Interviewer: The most distinctive feature of this site is a tryptophan near the start of the target, set among leucines and alanines. The target is a TetR family transcriptional regulator from Streptosporangiaceae, and the binder is a nanobody. Here are both chains, each numbered sequentially.
Target: MVEDHDPLAWLGALLMTAYEVLGKLMGRLPVPISLPIPEGPDGPDAVEAITRARAALRDQPMDDITRSMIDRMCLEWLTVLDLGAMVRLAGAEEWRLEAMSYGINRCFALAEVVGPRLEE
Starting design: QVQLQESGGGLVQAGGSLRLSCAASGNTFGINFMGWYRQAPGKEREFVAAINNKGYTAYADSVKGRFTISRDNAKNTVYLQMNSLKPEDTAVYYCASGPPPYWGQGTQVTVSS

The two are predicted to dock like this:
């Protein structure tokens, strides 16, 4: 029997894992970028932090392909956050939850490709 | 349709350990996440741990450092290793998969002082 539960709890938790992974990659850039973790009611805004990081990313002295992959991670992360907000406002349509899960997994897949490229 | 079967629950002394298992069967194509929730009497069901198909994990703050989730993709099975158990961990533990969400029937974990 399938019972109701908060489907956003674990998607939100995994989205924050993806944010931490992105932050570790940002710290390994030629000019390191700090991506602060949003904690507590007075913590930094993740959207603002990622937006600022994306602007700094454009000036990095690195190849365009790797820079583009990191930028895509940022956009995927923001897109999943917006889907989560829409789930709260308009309801937990299954396609929205599925899209969130695939977007989170794309963030992880990009991280696995980018990580080795930052060691070159 | 996905069926989830939990096992490994039981009675354990505080400070002890248990390992829960959850096997998924049926149409398991496209299951991205599996994980565990728990529900103590009179409380709402709460998130415990989740893992994706590549092994990325997330944990509730209350269990970080004590619980470890892992996954065997060939068997469509997830495990929850629970160490340093406390009476506050007493609950019915539910395996979950999704999205879309599917639930097991639950396994009781009781931690005595």
């Amino acid at each position: 029997m399938v019972e109701d539960h908060d489907p956003l709890a674990w998607l939100g938790a995994l989205l924050m894992t993806a944010y931490e992974v992105l932050g570790k990659l940002m710290g390994r850039l030629p000019v390191p970028i700090s991506l602060p973790i949003p904690e507590g009611p007075d913590g930094p805004d993740a959207v603002e932090a990622i937006t600022r990081a994306r602007a700094a990313l454009r000036d990095q002295p690195m190849d365009d392909i790797t820079r583009s992959m990191i930028d895509r991670m940022c956009l995927e992360w923001l897109t999943v956050l917006d889907l989560g907000a829409m789930v709260r406002l308009a309801g937990a349509e299954e396609w929205r939850l599925e899209a969130m899960s695939y977007g989170i997994n794309r963030c992880f897949a990009l991280a696995e490709v980018v990580g080795p490229r930052l060691e070159e | 349709q996905v069926q989830l079967q939990e096992s490994g629950g039981g009675l354990v002394q505080a400070g002890g350990s248990l390992r829960l298992s959850c096997a998924a069967s049926g149409n398991t194509f496209g299951i991205n996440f599996m994980g565990w929730y728990r529900q103590a009497p009179g409380k709402e069901r709460e998130f415990v741990a989740a893992i994706n198909n590549k092994g990325y994990t997330a944990y509730a703050d209350s269990v970080k450092g004590r619980f470890t989730i892992s996954r065997d993709n060939a068997k469509n099975t997830v495990y929850l290793q629970m160490n340093s158990l406390k009476p506050e961990d007493t609950a019915v533990y539910y395996c979950a998969s999704g999205p879309p969400p599917y639930w097991g029937q639950g396994t009781q974990v009781t931690v005595s002082s």

Designer: That tryptophan is the target's Trp10, on a helix with Ala13, Leu14 and Thr17. A second helix brings Leu97, Ser101, Asn105 and Phe108, and acidic residues sit around the edge. In the starting design, the binder's Phe33, Tyr37, Phe47, Ala50 and Ala96 all pack on Trp10. Everything here is computed: a structure prediction model supplies the poses, and its confidence in the interface stands in for the effect of each substitution. Whether any of these proteins really binds is unknown.

Interviewer: Take the first variant: Gly30 to Lys in CDR1, Ala58 to Lys in CDR2 and Pro101 to Ala in CDR3. What do the old residues do?

Designer: Gly30 has no steady contact, Ala58 packs on the target's Ala13 and Leu14, and Pro101 packs on His5. The variant scores far below the starting design, which remains the working design. The model finds no dependable placement, so there are no new contacts to read. A charged lysine at 58 looks ill suited to a nonpolar patch, but three substitutions arrive together and the blame can't be divided.

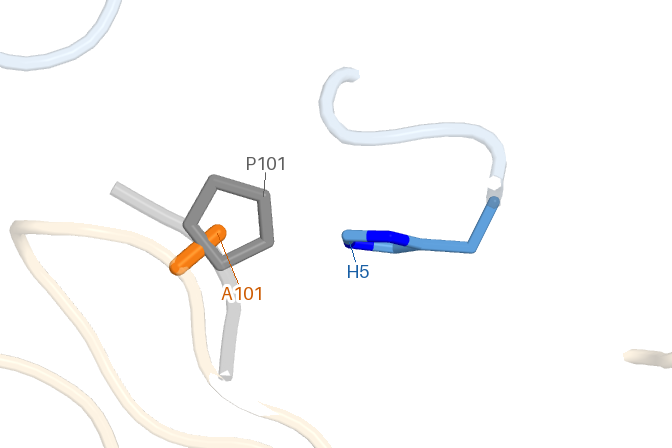
The binder's Pro101 to Ala near the target's His5, laid onto the earlier pose, with the old side chain gray, the new one orange and the target residue blue. In every panel, a dashed line is a polar contact in that particular model; some don't hold up in repeat predictions, and the text doesn't count them.

Interviewer: Next, Pro99 to Thr alone, in CDR3.

Designer: Pro99 packs on the target's Leu97 and Ser101. With threonine there, the variant is a far poorer predicted binder, and the working design stands. The predicted pose is no longer reliable. Threonine is more polar than proline and lacks its rigid ring, which may matter in this loop.

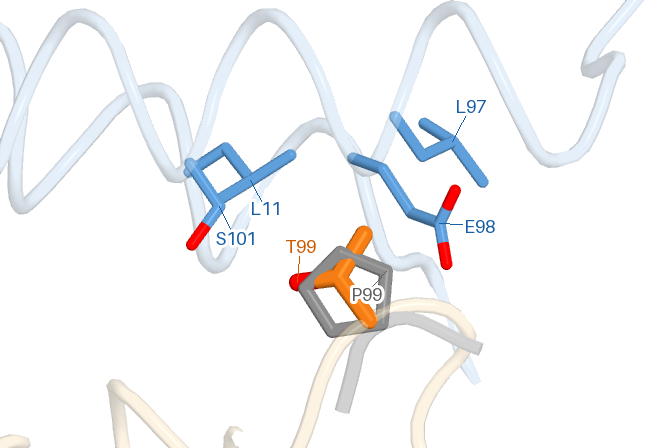
The binder's Pro99 to Thr, with the target's Leu11, Leu97, Glu98 and Ser101.

Interviewer: And Gly35 to Val, Pro100 to Arg and Pro101 to Thr?

Designer: Gly35 lightly touches Trp10, Pro100 packs on the target's Glu94, and Pro101 packs on His5. This variant is expected to be a far weaker binder, so nothing is carried forward. An arginine near Glu94 sounds attractive on charge alone, yet the model cannot place the complex with confidence. Added bulk at 35, close to Trp10, is one possible cause among three.

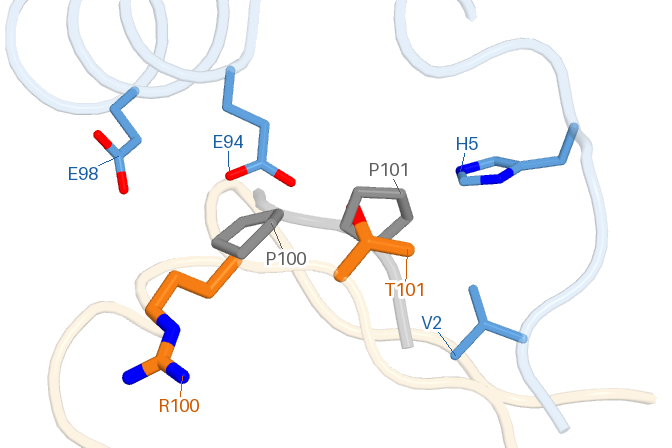
The binder's Pro100 to Arg and Pro101 to Thr, laid onto the earlier pose, with the target's Val2, His5, Glu94 and Glu98.

Interviewer: Now Asn52 to His, in CDR2.

Designer: Asn52 hydrogen-bonds to the target's Asn105 and packs on Phe108. The variant scores above the working design and replaces it. His52 keeps both contacts and also packs on Asn105, while Phe33 gives up Leu11. The likely gain is an aromatic ring beside Phe108 that can still hydrogen-bond.

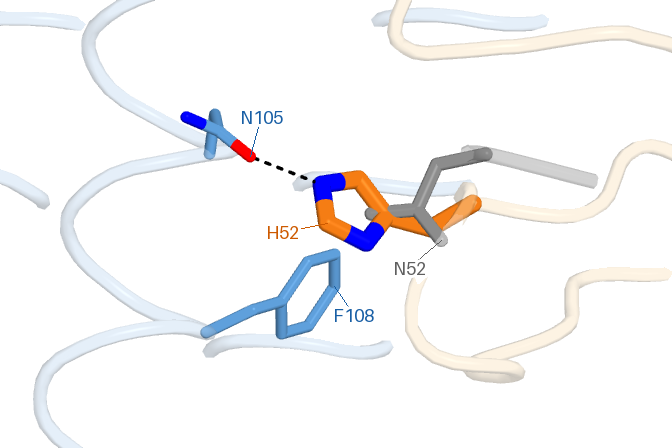
The binder's Asn52 to His, with the target's Asn105 and Phe108.

Interviewer: On top of His52, try Met34 to Val, Thr57 to Ala and Pro99 to Thr.

Designer: Met34 only grazes Trp10. Thr57 hydrogen-bonds to Thr17 through its backbone, and Pro99 packs on Leu97, Glu98 and Ser101. Together the three make a better predicted binder, and all are carried forward. Val34 still grazes Trp10, Ala57 keeps the backbone bond, and Thr99 holds Leu97 and Glu98 but not Ser101. Elsewhere, Phe33 reaches Phe108, Lys54 packs on Glu112, and Arg45 gains a backbone-to-backbone hydrogen bond with Asp4.

Interviewer: But threonine at 99 has already been tried.

Designer: Yes, and alone in the starting design it does badly. Its effect seems to depend on its surroundings, though the contacts don't show whether His52, Val34 or Ala57 makes the difference.

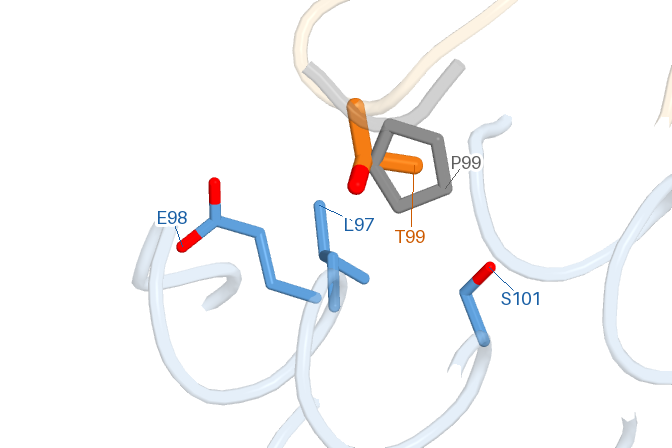
The binder's Pro99 to Thr in the background containing His52, with the target's Leu97, Glu98 and Ser101.

Interviewer: Then Asn32 to Thr, Phe33 to Trp and Pro100 to Phe.

Designer: Asn32 packs on Asn105. Phe33 is central, packing on Trp10, Leu14, Ile104, Asn105 and Phe108, and Pro100 packs on Glu94. The variant scores far below the working design, which stays put. No trustworthy pose emerges. Tryptophan is aromatic like phenylalanine but larger, so size could be the problem at 33; the other two substitutions are equally open to suspicion.

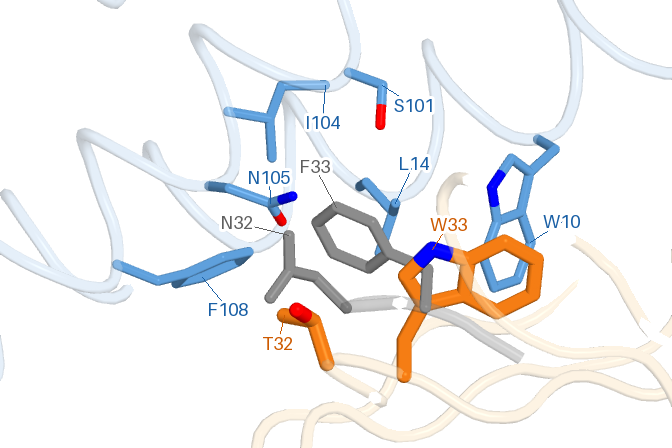
The binder's Asn32 to Thr and Phe33 to Trp, with the target's Trp10, Leu14, Ser101, Ile104, Asn105 and Phe108.

Interviewer: What about Phe33 to Arg, Ala57 to Val and Pro101 to Leu?

Designer: Phe33 has the contacts just described, Ala57 supplies its backbone bond to Thr17, and Pro101 now merely brushes His5. This is a far poorer predicted binder, and it is dropped. The model again offers no firm placement. A positive charge among Trp10, Leu14 and Phe108 is a plausible culprit, though not an isolated one.

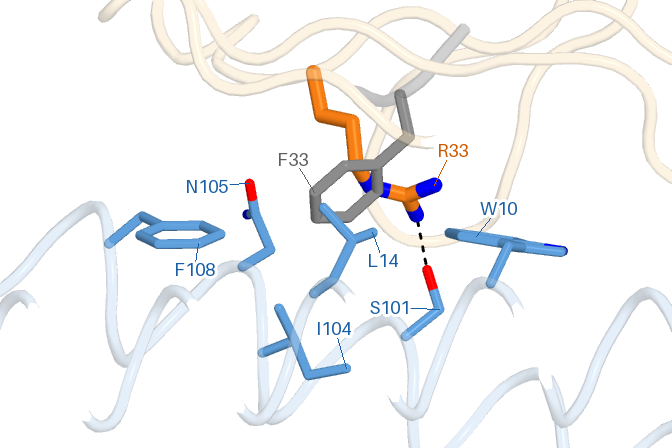
The binder's Phe33 to Arg, with the target's Trp10, Leu14, Ser101, Ile104, Asn105 and Phe108.

Interviewer: Asn32 to Asp, Tyr56 to Ile and Ala58 to Arg?

Designer: Asn32 packs on Asn105, and Ala58 on Ala13 and Leu14. Tyr56 packs on Val21, Phe108 and Glu112 and hydrogen-bonds to Glu112. The variant is expected to be a far weaker binder, and the working design is unchanged. The pose is lost. Isoleucine cannot make tyrosine's side-chain hydrogen bond, and arginine brings charge to a nonpolar patch; either could contribute.

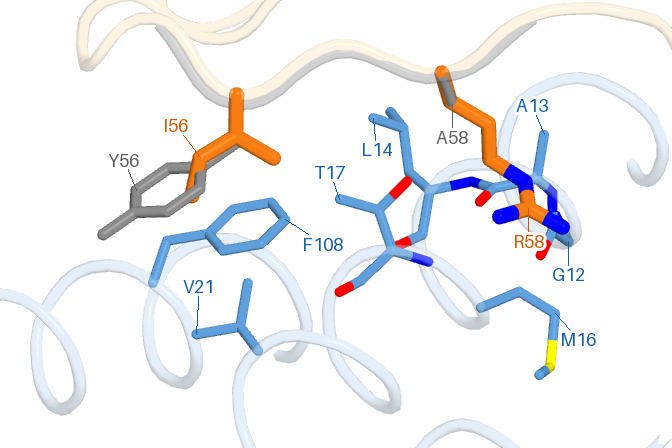
The binder's Tyr56 to Ile and Ala58 to Arg, laid onto the earlier pose, with the target's Gly12, Ala13, Leu14, Met16, Thr17, Val21 and Phe108.

Interviewer: Asn32 to Gly, Ala58 to Ile and Gly98 to Leu puts more grease near the first helix.

Designer: Asn32 and Ala58 have the contacts I just gave, and Gly98 lightly touches Trp10. Even so, the variant scores far below the working design, which is kept. Ile58 packs on Leu14 and Thr17, and Leu98 on Trp10 and Leu14, but Gly32 has no steady contact. The whole binder shifts, Phe33 leaves Asn105, and Arg45 loses Asp4. Extra bulk may be pushing the binder out of position.

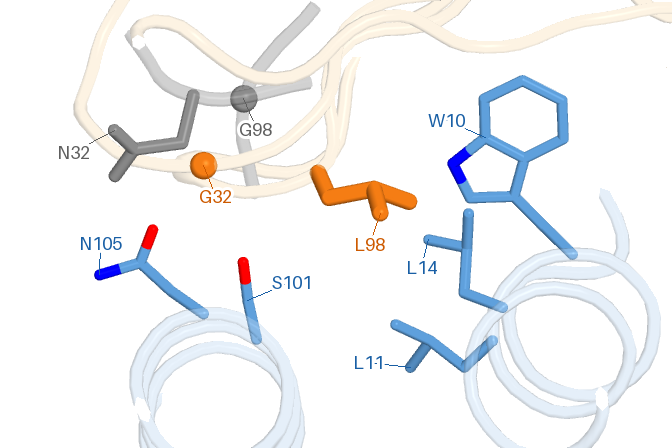
The binder's Asn32 to Gly and Gly98 to Leu, with the target's Trp10, Leu11, Leu14, Ser101 and Asn105.

Interviewer: Back to 52, with His52 to Glu.

Designer: His52 hydrogen-bonds to Asn105 and packs on Phe108. Glutamate makes a far poorer predicted binder, so histidine stays. Glu52 still packs on Phe108 but loses the bond to Asn105. Phe33 also leaves Phe108, and Arg45 loses its backbone bond and salt bridge with Asp4. A negative charge is probably a poor substitute for an aromatic ring here.

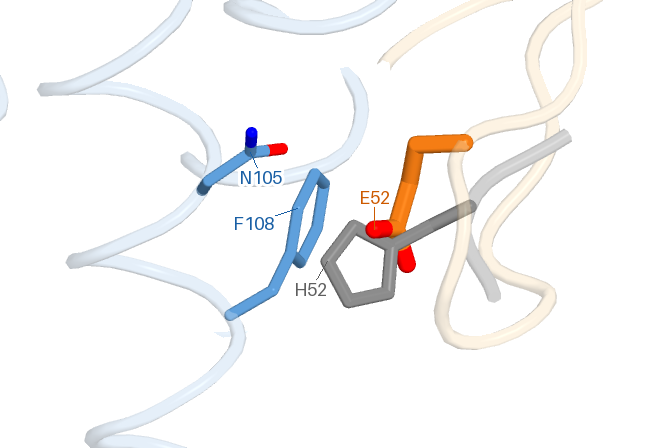
The binder's His52 to Glu, with the target's Asn105 and Phe108.

Interviewer: Ala58 to Val, by itself?

Designer: Ala58 packs on Ala13 and Leu14. The variant is expected to be a far weaker binder, and alanine remains. The model has no confident placement, although valine is also nonpolar. That points to size: there may be little room beyond alanine.

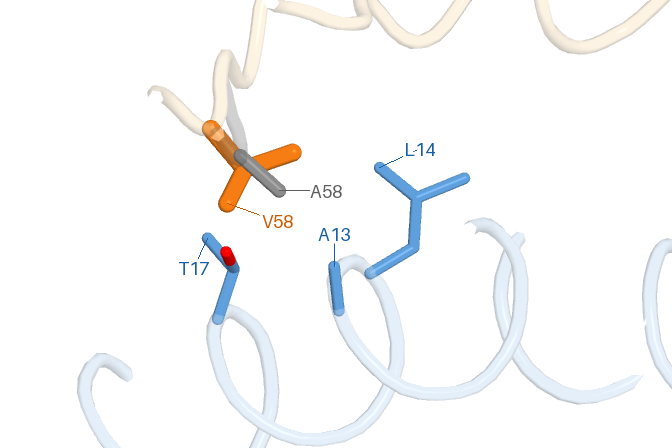
The binder's Ala58 to Val, with the target's Ala13, Leu14 and Thr17.

Interviewer: Pro101 to Asn, also alone.

Designer: Pro101 just brushes His5. With asparagine the variant scores above the working design and takes its place. Asn101 lightly touches Glu94 and Glu98. Around it, Tyr37 hydrogen-bonds to the backbone of Asp6, Gly98 gains a backbone bond to Trp10, and Pro100 trades Glu94 for His5. A polar, uncharged side chain plausibly suits the space near two glutamates.

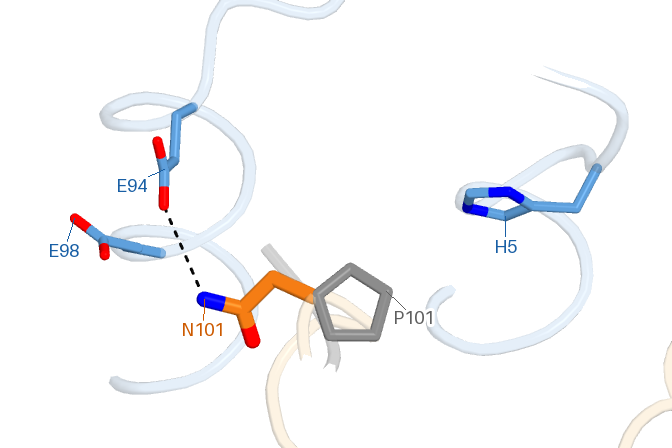
The binder's Pro101 to Asn, with the target's His5, Glu94 and Glu98.

Interviewer: Gly30 to Trp, in CDR1?

Designer: Gly30 barely reaches Tyr102. The variant scores level with the working design, so glycine is kept. Trp30 finds no steady contact, which fits the flat result: a large aromatic gains little with nothing to pack on.

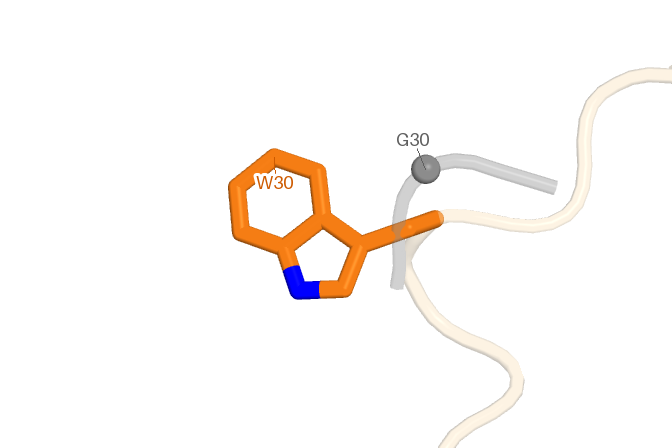
The binder's Gly30 to Trp, with no target residue close enough to be drawn.

Interviewer: Phe33 to Glu, on its own.

Designer: Phe33 now packs on Trp10, Leu14, Ser101, Ile104, Asn105 and Phe108. Glutamate gives a far poorer predicted binder and is rejected. Glu33 keeps Trp10 and Leu14 and hydrogen-bonds to Ser101, but its packing on Ile104, Asn105 and Phe108 is gone. One new hydrogen bond apparently does not repay the lost aromatic surface.

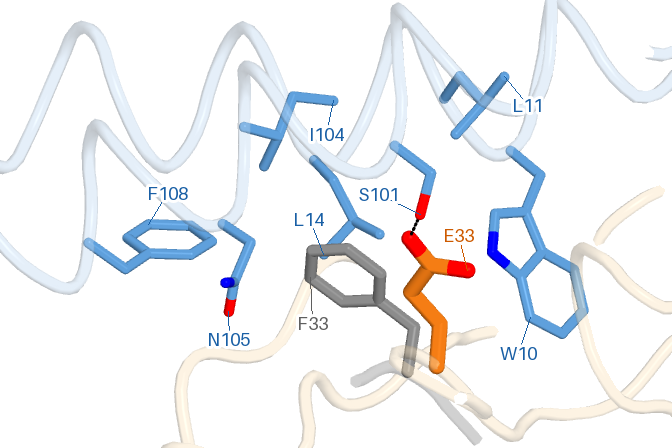
The binder's Phe33 to Glu, with the target's Trp10, Leu11, Leu14, Ser101, Ile104, Asn105 and Phe108.

Interviewer: Tyr56 to Thr?

Designer: Tyr56 packs on Val21, Phe108 and Glu112, with a hydrogen bond to Glu112. The variant scores far below the working design, and tyrosine stays. Thr56 retains only Phe108, and Ala57 loses its backbone bond to Thr17. Threonine is probably too small to cover the same surface.

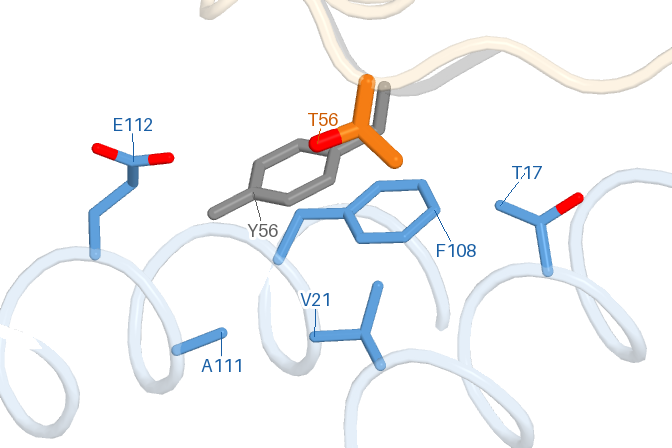
The binder's Tyr56 to Thr, with the target's Thr17, Val21, Phe108, Ala111 and Glu112.

Interviewer: Asn32 to Val, Phe33 to Asn and Gly35 to Ala?

Designer: Asn32 packs on Asn105, Phe33 has its broad set of contacts, and Gly35 grazes Trp10. The trio is expected to be a far weaker binder, and none is adopted. Val32 keeps Asn105 and Ala35 packs on Trp10. Asn33 holds Trp10 and Leu14 and bonds to Ser101, but loses Ile104, Asn105 and Phe108. Losing the aromatic ring is a likely factor, not a proven one.

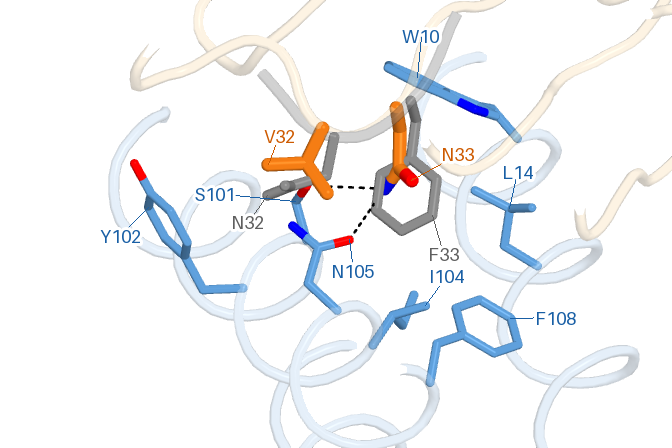
The binder's Asn32 to Val and Phe33 to Asn, with the target's Trp10, Leu14, Ser101, Tyr102, Ile104, Asn105 and Phe108.

Interviewer: Ser97 to Tyr, in CDR3?

Designer: Ser97 lightly touches Trp10. The variant is predicted to bind about as well as the working design, so serine remains. Tyr97 also touches Trp10 only lightly. Tyr37 loses its bond to Asp6 and Pro100 its packing on His5 and Pro7, so the contacts don't explain why the result holds steady.

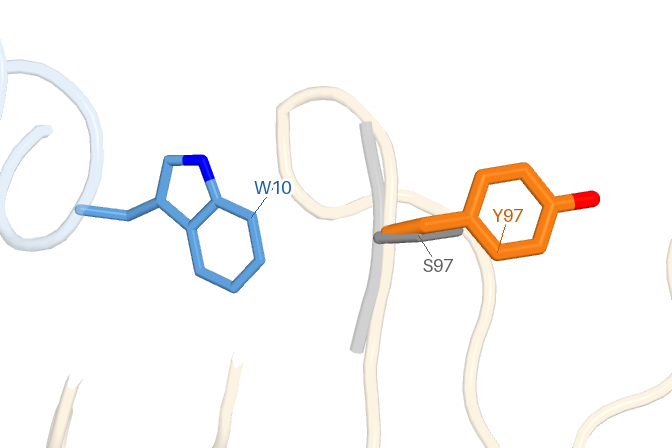
The binder's Ser97 to Tyr, with the target's Trp10.

Interviewer: And Tyr56 to Val?

Designer: Tyr56 still has Val21, Phe108 and Glu112. Valine makes a far poorer predicted binder, and the working design stands. Val56 packs on Thr17 and Phe108, but contact with Val21 and Glu112 disappears. Nonpolar character alone seems not to replace tyrosine's size and hydrogen bond.

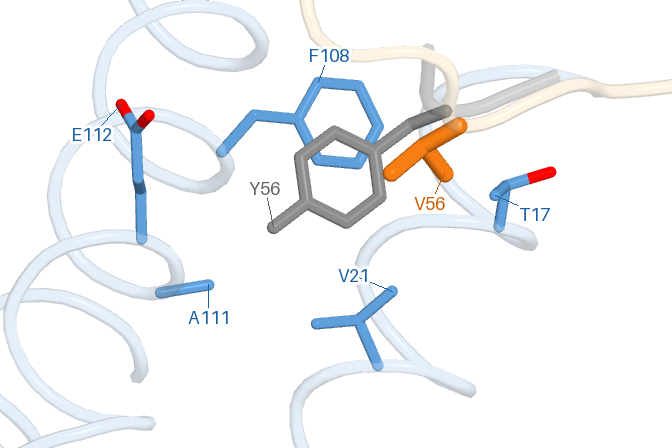
The binder's Tyr56 to Val, with the target's Thr17, Val21, Phe108, Ala111 and Glu112.

Interviewer: So which design finishes on top?

Designer: The one with His52, Val34, Ala57, Thr99 and Asn101, which scores far above the starting design.
Final design: QVQLQESGGGLVQAGGSLRLSCAASGNTFGINFVGWYRQAPGKEREFVAAIHNKGYAAYADSVKGRFTISRDNAKNTVYLQMNSLKPEDTAVYYCASGTPNYWGQGTQVTVSS

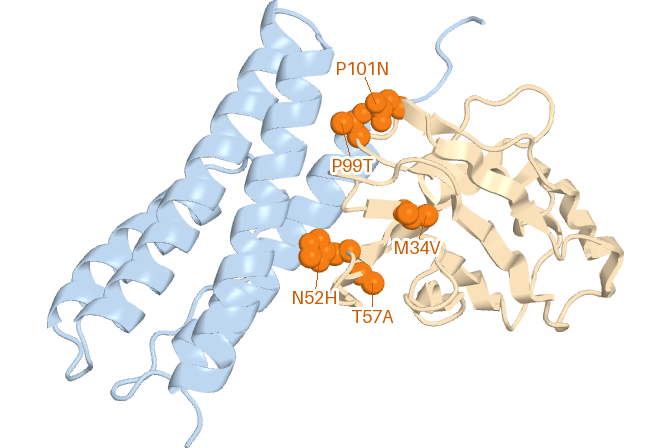
The whole final complex, with the target pale blue, the binder pale orange and the side chains that differ from the start shown as orange spheres.

Interviewer: What does this target want from a binder?

Designer: The predictions favor an aromatic core. Phenylalanine at 33 covers Trp10, Leu14 and Phe108; glutamate fails there alone, and tryptophan, arginine and asparagine fail in company. Tyrosine at 56 should both pack and hydrogen-bond to Glu112, since threonine and valine each fall far short. At 52, histidine beats asparagine, and glutamate is one to avoid.

Position 58 calls for something small and nonpolar against Ala13 and Leu14. Even valine fails alone, and the variants with lysine, arginine or isoleucine fail too. At 101, asparagine helps near Glu94 and Glu98. Threonine at 99 is favored only in the later background, so it should be judged in context.

Some positions remain unsettled. Changes at 32, 35, 98 and 100 appear only in failing combinations, so keeping Asn32, Gly35, Gly98 and Pro100 is caution, not proof. Positions 30 and 97 tolerate a large aromatic but gain nothing from it. Overall, the predictions favor keeping the aromatic contacts, avoiding charge at 33 and 52, and adding no bulk at 58.